# Reading the interface between a minibinder and gluconeogenesis factor

The target, gluconeogenesis factor from the Patescibacteria group (possibly one domain of it): MINSKSPQKRIVVIGGGTGTFVVLRGLKAYPVHLSAIVTMSDSGGSNKRIRDEFGLLPTSDIRQCLVALSDENGGAGLLRKLFMYRFERGRGIKGMTFGNLFMAALSDILGSQSEAIRQTSRVLRVRGTVIPVSYTDTNLFAQYEDGHILSEEHLIDEPSHDGRMKITRAFLKPKATANPEAIKAIEAANLIILGPGDLYTSIMPNLLVDGISEAIRRSKAKKVYVVNLMTKPMRHPMSNRW

The starting binder, 71 residues long: MSERFKVLKARFVEDSDGRDQIILALASDRGRFYYSAKKLDDGSFQIKIQEKIDSPDDIDNIDPDSLDFDS

The two are predicted to dock like this:
Amino acid sequence: MINSKSPQKRIVVIGGGTGTFVVLRGLKAYPVHLSAIVTMSDSGGSNKRIRDEFGLLPTSDIRQCLVALSDENGGAGLLRKLFMYRFERGRGIKGMTFGNLFMAALSDILGSQSEAIRQTSRVLRVRGTVIPVSYTDTNLFAQYEDGHILSEEHLIDEPSHDGRMKITRAFLKPKATANPEAIKAIEAANLIILGPGDLYTSIMPNLLVDGISEAIRRSKAKKVYVVNLMTKPMRHPMSNRW
Amino acid sequence: MSERFKVLKARFVEDSDGRDQIILALASDRGRFYYSAKKLDDGSFQIKIQEKIDSPDDIDNIDPDSLDFDS
Repeated sequence: MINSKSPQKRIVVIGGGTGTFVVLRGLKAYPVHLSAIVTMSDSGGSNKRIRDEFGLLPTSDIRQCLVALSDENGGAGLLRKLFMYRFERGRGIKGMTFGNLFMAALSDILGSQSEAIRQTSRVLRVRGTVIPVSYTDTNLFAQYEDGHILSEEHLIDEPSHDGRMKITRAFLKPKATANPEAIKAIEAANLIILGPGDLYTSIMPNLLVDGISEAIRRSKAKKVYVVNLMTKPMRHPMSNRW
Repeated sequence: MSERFKVLKARFVEDSDGRDQIILALASDRGRFYYSAKKLDDGSFQIKIQEKIDSPDDIDNIDPDSLDFDS
């Protein structure tokens, strides 16, 4: 028998990386239903090895969100620490995290990366839901005004400054379809938090997934943006312009 | 090559032709800007840097039909 009470507020956080980790850890202290929507397209470090060696989508952002939302007490607290543990020795595993290897093994055992994420959530006693935005194996590309196209890896590696060559188009190749759970979470949300994060490494990969920007637009949720740090103009005694 | 941008605010709208648009308030080391991204039929975003802004809240009143993606 289930009695209806005042519904918990439902908060969706869309992002990735360490900024999202901080936001989720802060919010889990409140009596809200949290869903984290994250991309599985991080190309660096042990993520590359997971994709190369196992044929699996990268899980480091998923792992960070699972850990951020995990129970920090008791036996779950120890398992949480293990999930963050990075091997510093071993020819085959140096540089990898236990959490990524755990999920890779579970994916193989269960035949499904989505099921592995779900079972990892149970093991860590996660408060809320961590939702990959898509299970399509895809990459972000940007086209510049002269027509050349660069992949996400090159966008991240280059220092930015204004305007020498402008991006005119962004896309995922192959085109990615939204995880239905992500769409449902967005549609049910009372509050959608976008970021904090870099446009091309954290935000755009989520928004380009087919269905996501439309779901956010149609949502009746309040939309809030967490600013990691506001960039202010350089203060010089003789300059007040940008 | 590429410029790094932090997203300060996003506004999700539909223009009068029924196309999804995202108006983004961005920060870089050169200041604050807004970008417009229009969803194309193939699922890509056509992107145009529009203008400098003083505050992320400046994007709240931009008319999506006034945005120019062709020049």

The site combines helices and strands. The target offers nonpolar side chains, including Leu199, Leu207, Ile216 and Tyr225, charged ones, including Arg169, Asp210 and Arg217, and accessible backbone at Thr168 and Ala170. The binder meets them mainly with its strands.

All structures and outcomes here are computed, and none is measured. Each mutant of the binder is compared with the reference, the best design so far, which at first is the starting sequence.

## 1. R11F+S44W

Q: Is the predicted effect of R11F+S44W on affinity positive, negative, or null?

A: Strongly negative, so the reference stays. Binder Ser44 hydrogen-bonds to target Arg169 and rests against it and Phe171. Tryptophan keeps the packing but loses the bond, while binder position 11 gives up a faint contact with target Tyr225. The binder shifts, losing among other contacts its salt bridge to target Asp198. This mutant cannot divide the blame between its changes.

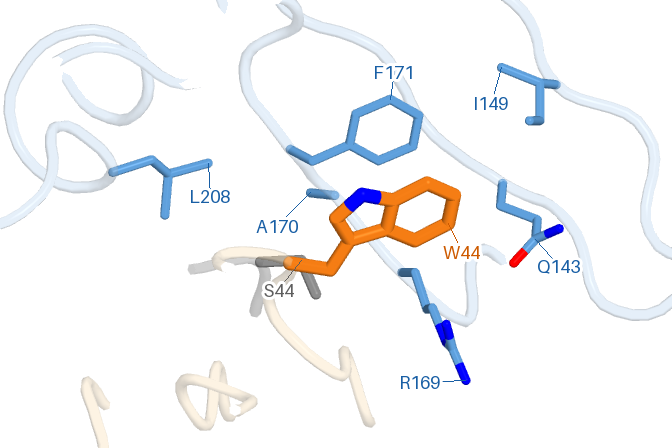
S44W, with the old side chain in gray, the new one in orange, and target residues including Arg169 and Phe171 in blue. The close-ups each come from a single predicted structure, whose polar contacts are dashed; the text counts only contacts that most of the models share.

## 2. R4K+F5I

Q: Tell me plainly, does R4K+F5I help or harm predicted binding?

A: It helps, and this mutant becomes the reference. Binder Arg4 forms a salt bridge with target Asp198, and binder Phe5 holds target Leu199 by packing and a backbone hydrogen bond. In the mutant's shifted pose, Lys4 bonds backbone to backbone with target Leu229, while Ile5 grazes target Val23, Val226 and Val227. The gain may come from reseating the binder's first strand, though neither change can be credited alone.

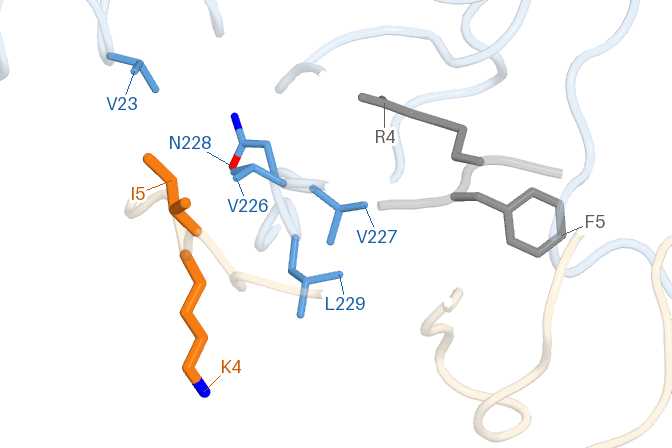
R4K+F5I near target Val23, Val226, Val227 and Leu229, with the old binder laid onto the new pose.

## 3. S44W

Q: Is S44W by itself a neutral change as far as modelled binding goes?

A: No, it is highly detrimental, and it is dropped. The mutant cannot be placed reliably on the target, so its contacts are unknown. The small serine probably suits the space beside target Arg169 and Phe171, where a bulky indole cannot replace its hydrogen bond.

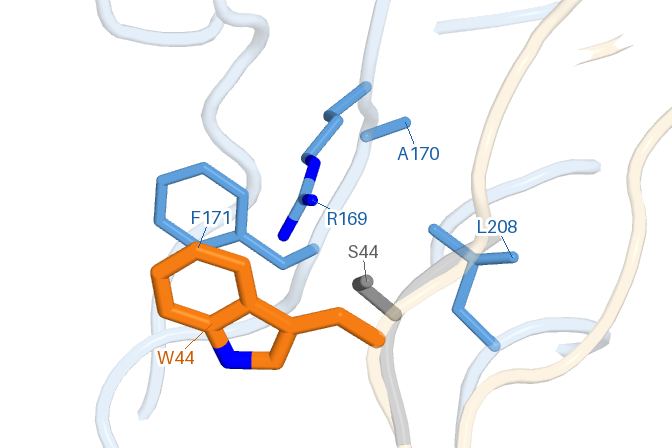
S44W with target Arg169, Ala170, Phe171 and Leu208.

## 4. E14L

Q: Is the computed effect of E14L on affinity positive, negative, or null?

A: Negative, and the reference stands. Glu14, on the binder's second strand, lies against target Arg217 and forms a salt bridge with it. Leucine still touches the arginine but cannot pair with its charge, and the pose moves. Packing alone seems a poor substitute.

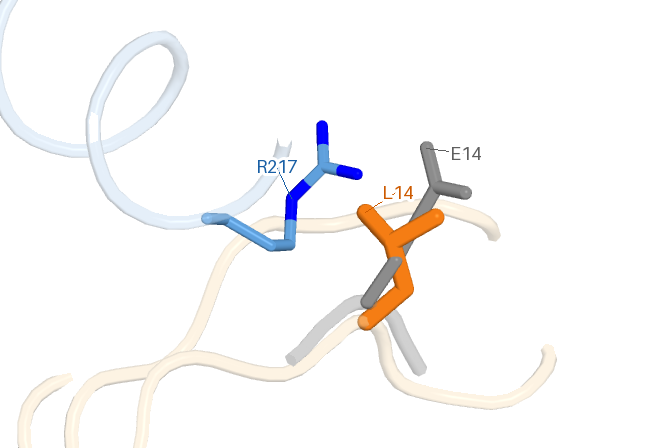
E14L beside target Arg217.

## 5. A27E+Y35K

Q: Does A27E+Y35K help or harm the expected binding?

A: Neither, really, and it is not carried forward. Tyr35, on the binder's fourth strand, rests against target Leu199, Tyr200 and Met204. Lysine instead makes a salt bridge with target Glu158 and a hydrogen bond to Tyr200, perhaps an even trade. Binder position 27 has no lasting target contact in either form.

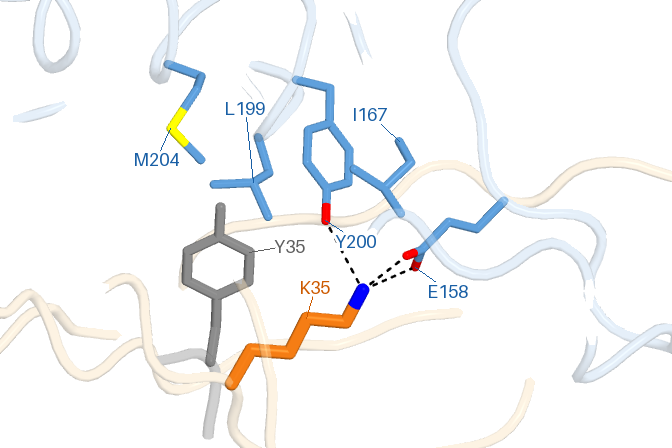
Y35K among target Glu158, Leu199, Tyr200 and Met204.

## 6. I5V+I47Q

Q: Is I5V+I47Q neutral for predicted binding?

A: No, it is very detrimental, and both changes are discarded. Ile47, on the binder's fifth strand, lies along target Thr168, Arg169 and Ala170. Glutamine keeps the backbone bond to Thr168 and adds a hydrogen bond to target Tyr200, but the pose shifts and binder Phe45 leaves target Met204 and Leu207. Binder position 5 makes only glancing contacts either way. The lost hydrophobic packing may explain the fall, and either change could cause it.

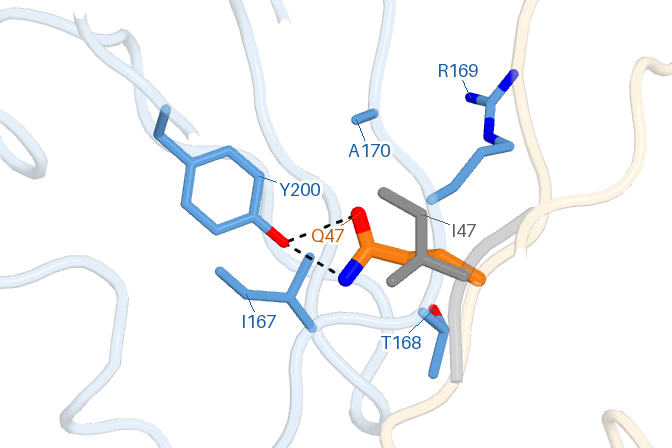
I47Q with target Ile167, Thr168, Arg169, Ala170 and Tyr200.

## 7. F12L

Q: Is the modelled effect of F12L on affinity positive, negative, or null?

A: Sharply negative, so phenylalanine stays. From the binder's second strand, Phe12 reaches target Leu194, Leu207, Ser213, Ile216 and Arg217. Leucine no longer reaches Leu194 or Leu207. Although also hydrophobic, it appears too small to fill this pocket.

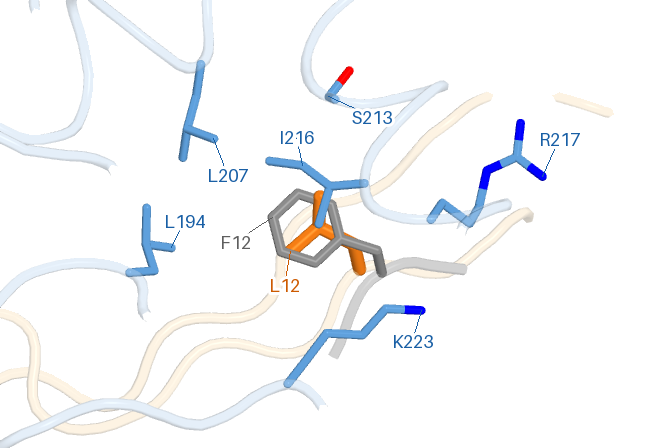
F12L among target Leu194, Leu207, Ser213, Ile216 and Arg217.

## 8. F12Q+V13E

Q: Plainly, is F12Q+V13E predicted to help or harm binding?

A: To harm it greatly, leaving the reference unchanged. No dependable pose emerges. Binder Val13 only brushes target Arg217, so putting polar glutamine in the largely nonpolar pocket of binder Phe12 is the likelier cause, although the changes are not separated.

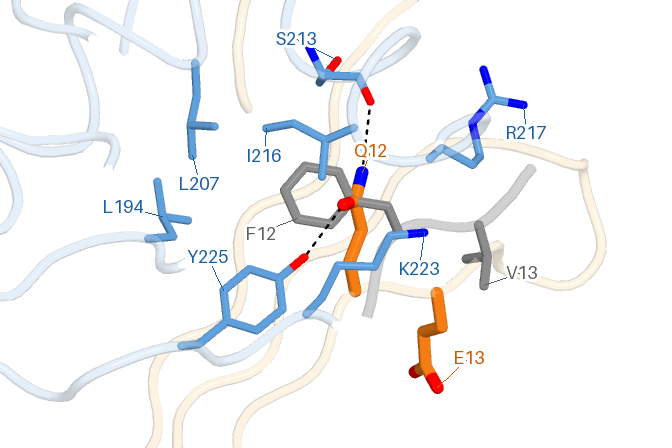
F12Q+V13E with target Leu194, Leu207, Ile216 and Arg217.

## 9. K6I

Q: Is K6I a neutral change for computed binding?

A: No, it is detrimental and is not kept. Lys6, on the binder's first strand, pairs its backbone with target Val227 and leans on Leu229. Isoleucine loses both contacts and merely skims target Gly197 and Asn228. A new salt bridge from binder Arg30 to target Asp162 apparently fails to make up for the lost strand pairing.

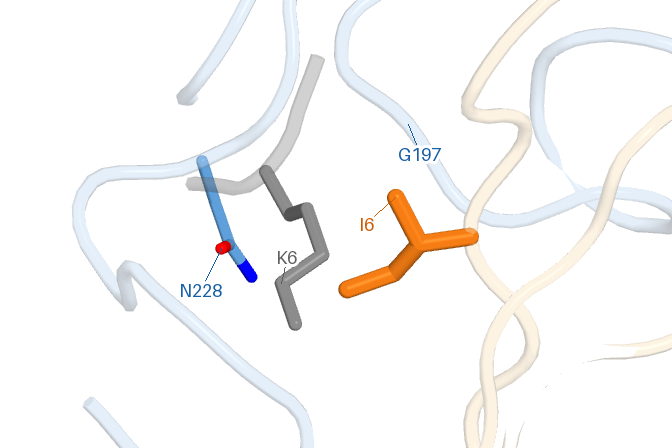
K6I near target Gly197 and Asn228, with the old binder laid onto the new pose.

## 10. D42H

Q: Is the expected effect of D42H on affinity positive, negative, or null?

A: Strongly negative, and the reference holds. Asp42, in a binder loop, forms a salt bridge with target Arg169. Histidine loses it and makes only slight contact with target Lys175. With these basic residues nearby, a negative charge seems important here.

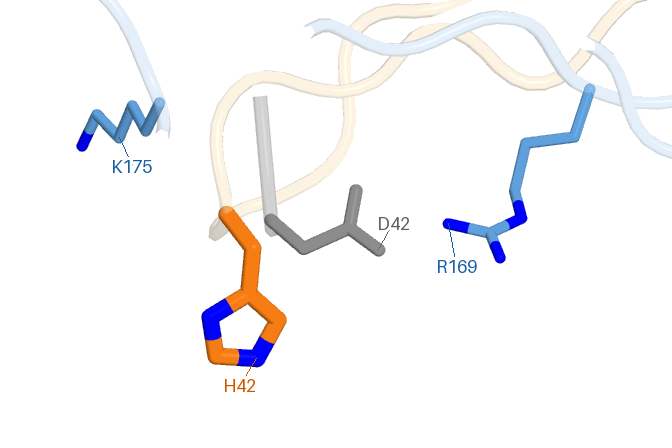
D42H with target Arg169 and Lys175.

## 11. D20K

Q: Does D20K help or harm modelled binding?

A: It harms it, so aspartate stays. Asp20, on the binder's third strand, sits near the like charge of target Glu214, but it hydrogen-bonds to that residue's backbone and to Ser213, and pairs with Arg217. Lysine retains only packing against Arg217, and in the shifted pose binder Glu14 also loses that arginine. The polar network appears to be worth more than relief from the repulsion.

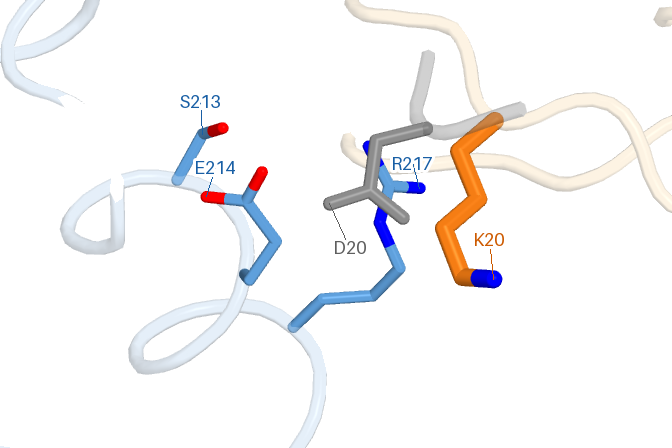
D20K beside target Ser213, Glu214 and Arg217.

## 12. I5L

Q: Is I5L neutral as far as predicted binding goes?

A: No, it is detrimental and is set aside. Binder Ile5 hardly meets the target, whereas leucine lies against target Leu199 and Tyr200 and makes backbone hydrogen bonds to Asp198 and Leu199. These added contacts do not explain the decline.

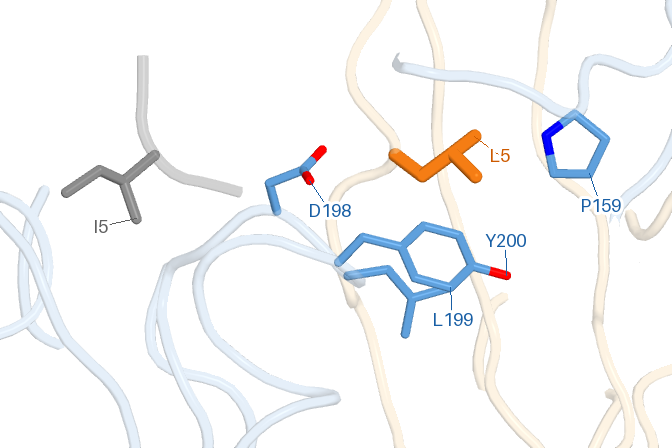
I5L near target Asp198, Leu199 and Tyr200, with the old binder laid onto the new pose.

## 13. L26S

Q: Is the predicted effect of L26S on affinity positive, negative, or null?

A: Positive, and L26S joins R4K+F5I in the reference. Leucine and serine both touch target Tyr225 from the binder's third strand, so the differences lie elsewhere. Binder Val7 gains contact with target Val226, and binder Ile47 moves its packing from target Thr168 to Tyr200. A smaller side chain may let the sheet settle better.

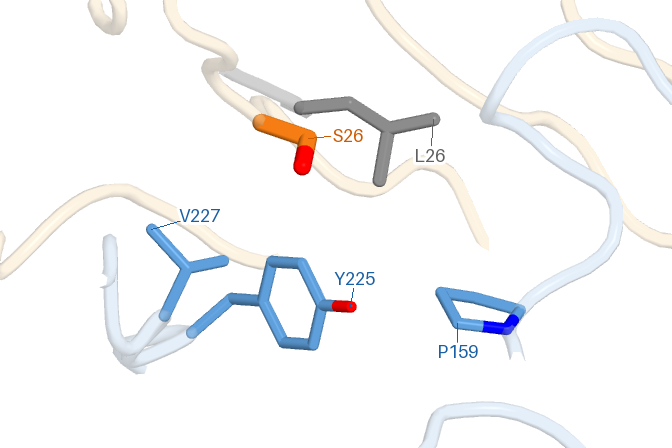
L26S with target Pro159, Tyr225 and Val227.

## 14. L24F+D70L

Q: Tell me plainly, does L24F+D70L help or harm computed binding?

A: It harms it, and neither change is kept. On the binder's third strand, Phe24 keeps leucine's contact with target Tyr225 and adds Leu199. However, binder Val7 and Ala10 lose their packing against target Val226 and Lys223, respectively. The larger ring may displace its neighbors. Binder position 70 makes no steady contact, though an effect from it cannot be excluded.

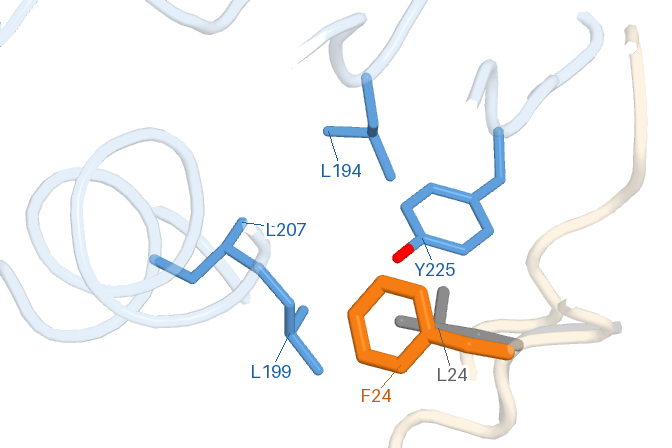
L24F among target Leu194, Leu199, Leu207 and Tyr225.

## 15. F12L

Q: With Ser26 now in the binder, is F12L neutral for modelled binding?

A: No, it is again severely detrimental, and the reference stays. Binder Phe12 occupies the same pocket as before, and this time the leucine mutant has no trustworthy pose. The repeat supports a need for the full ring against target Leu194 and Leu207.

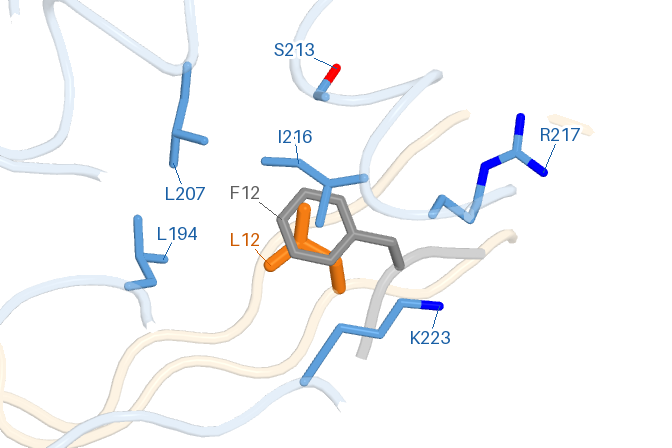
F12L with target Leu194, Leu207, Ser213, Ile216 and Arg217.

## 16. L24F+Y35K

Q: Is the computed effect of L24F+Y35K on affinity positive, negative, or null?

A: Heavily negative, so it is dropped. In the reference, binder Leu24 touches target Tyr225 and binder Tyr35 touches target Leu199. The mutant's placement is too uncertain to read contacts from. Y35K appears in neutral mutant 5, but with another partner and another reference, so L24F cannot take all the blame.

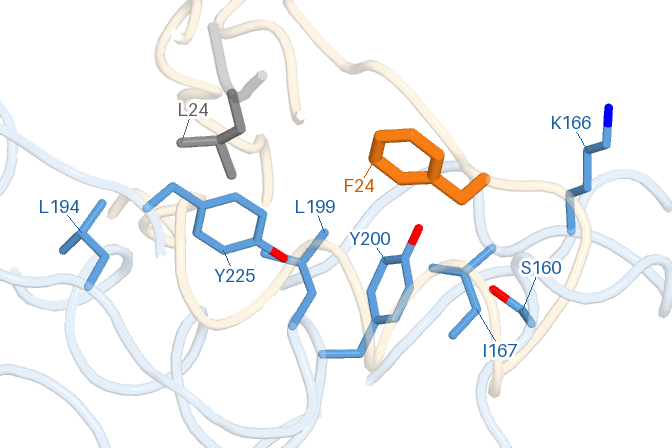
L24F near target Leu194, Leu199, Tyr200 and Tyr225, with the mutant laid onto the earlier design's pose.

## 17. S71Q

Q: Does S71Q help or harm predicted binding?

A: Neither, really, and the reference keeps serine. Ser71, the binder's C-terminal residue, has no stable contact, while glutamine reaches target Thr168. A contact from a presumably mobile chain end seems to add little.

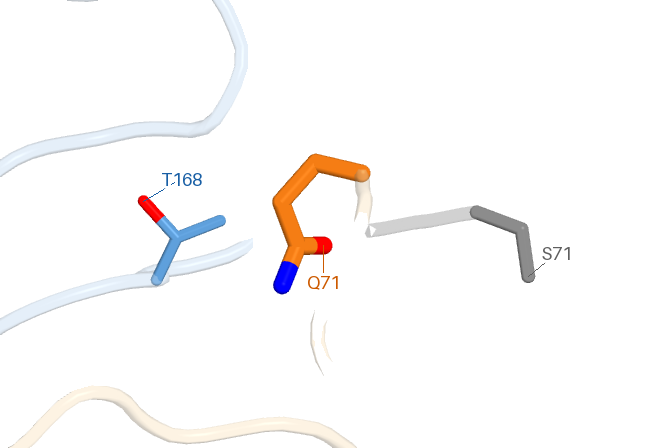
S71Q beside target Thr168.

## 18. E14Q+S26V

Q: Is E14Q+S26V neutral for expected binding?

A: No, it is detrimental and is not adopted. Binder Gln14 touches target Arg217 without the salt bridge, and binder Val26 leaves target Tyr225 to graze Leu199. The pose shifts, with binder Ile5 engaging target Asp198 and Leu199 while binder Lys4 and Lys6 lose their backbone bonds to target Leu229 and Val227. The lost charge echoes E14L, but either change may contribute.

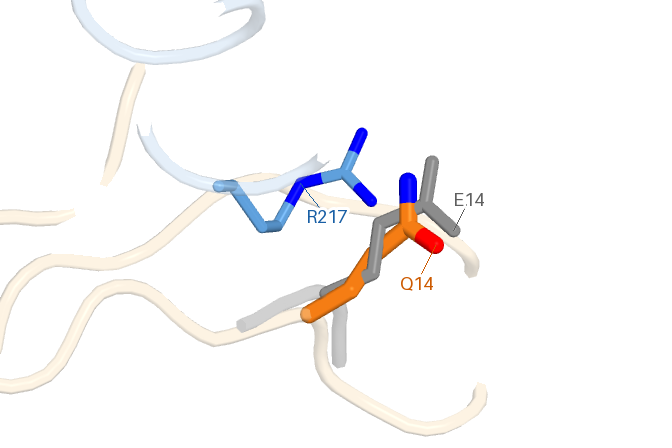
E14Q beside target Arg217.

## The best design and what the target wants

The best design is mutant 13, which carries R4K+F5I+L26S and is predicted to bind far better than the start, with a confidently modelled interface.

Its sequence: MSEKIKVLKARFVEDSDGRDQIILASASDRGRFYYSAKKLDDGSFQIKIQEKIDSPDDIDNIDPDSLDFDS

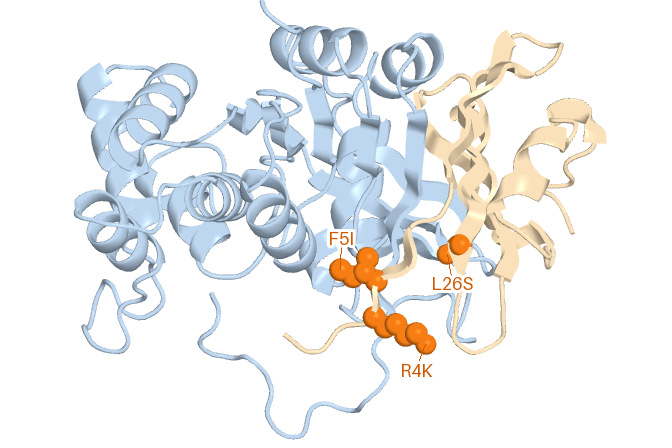
The whole final complex, with the target in pale blue, the binder in pale orange, and side chains that differ from the start as orange spheres.

The predictions favor a binder that pairs its backbone with the target in two regions. Binder Lys4, Lys6, Leu8 and Ala10 follow the target strand from Leu229 to Lys223, while binder Phe45 and Ile47 bond to target Ala170 and Thr168. Lysine at binder positions 4 and 6, isoleucine at 5 and a small serine at 26 accompany the best arrangement.

For the nonpolar surface, they favor a large aromatic side chain at binder position 12, reaching target Leu194 and Leu207, supported by hydrophobic residues at binder positions 22, 24, 45 and 47. Around it, they favor acids at binder positions 14 and 20 for target Arg217, and an acid at 42 with a small hydrogen-bonding side chain at 44 for target Arg169.

They disfavor shrinking binder Phe12, removing those acids, placing tryptophan at 44 and, less certainly, enlarging Leu24 or making Ile47 polar. New contacts are no assurance of better predicted binding, especially when they come at the cost of strand pairing or the arginine salt bridges.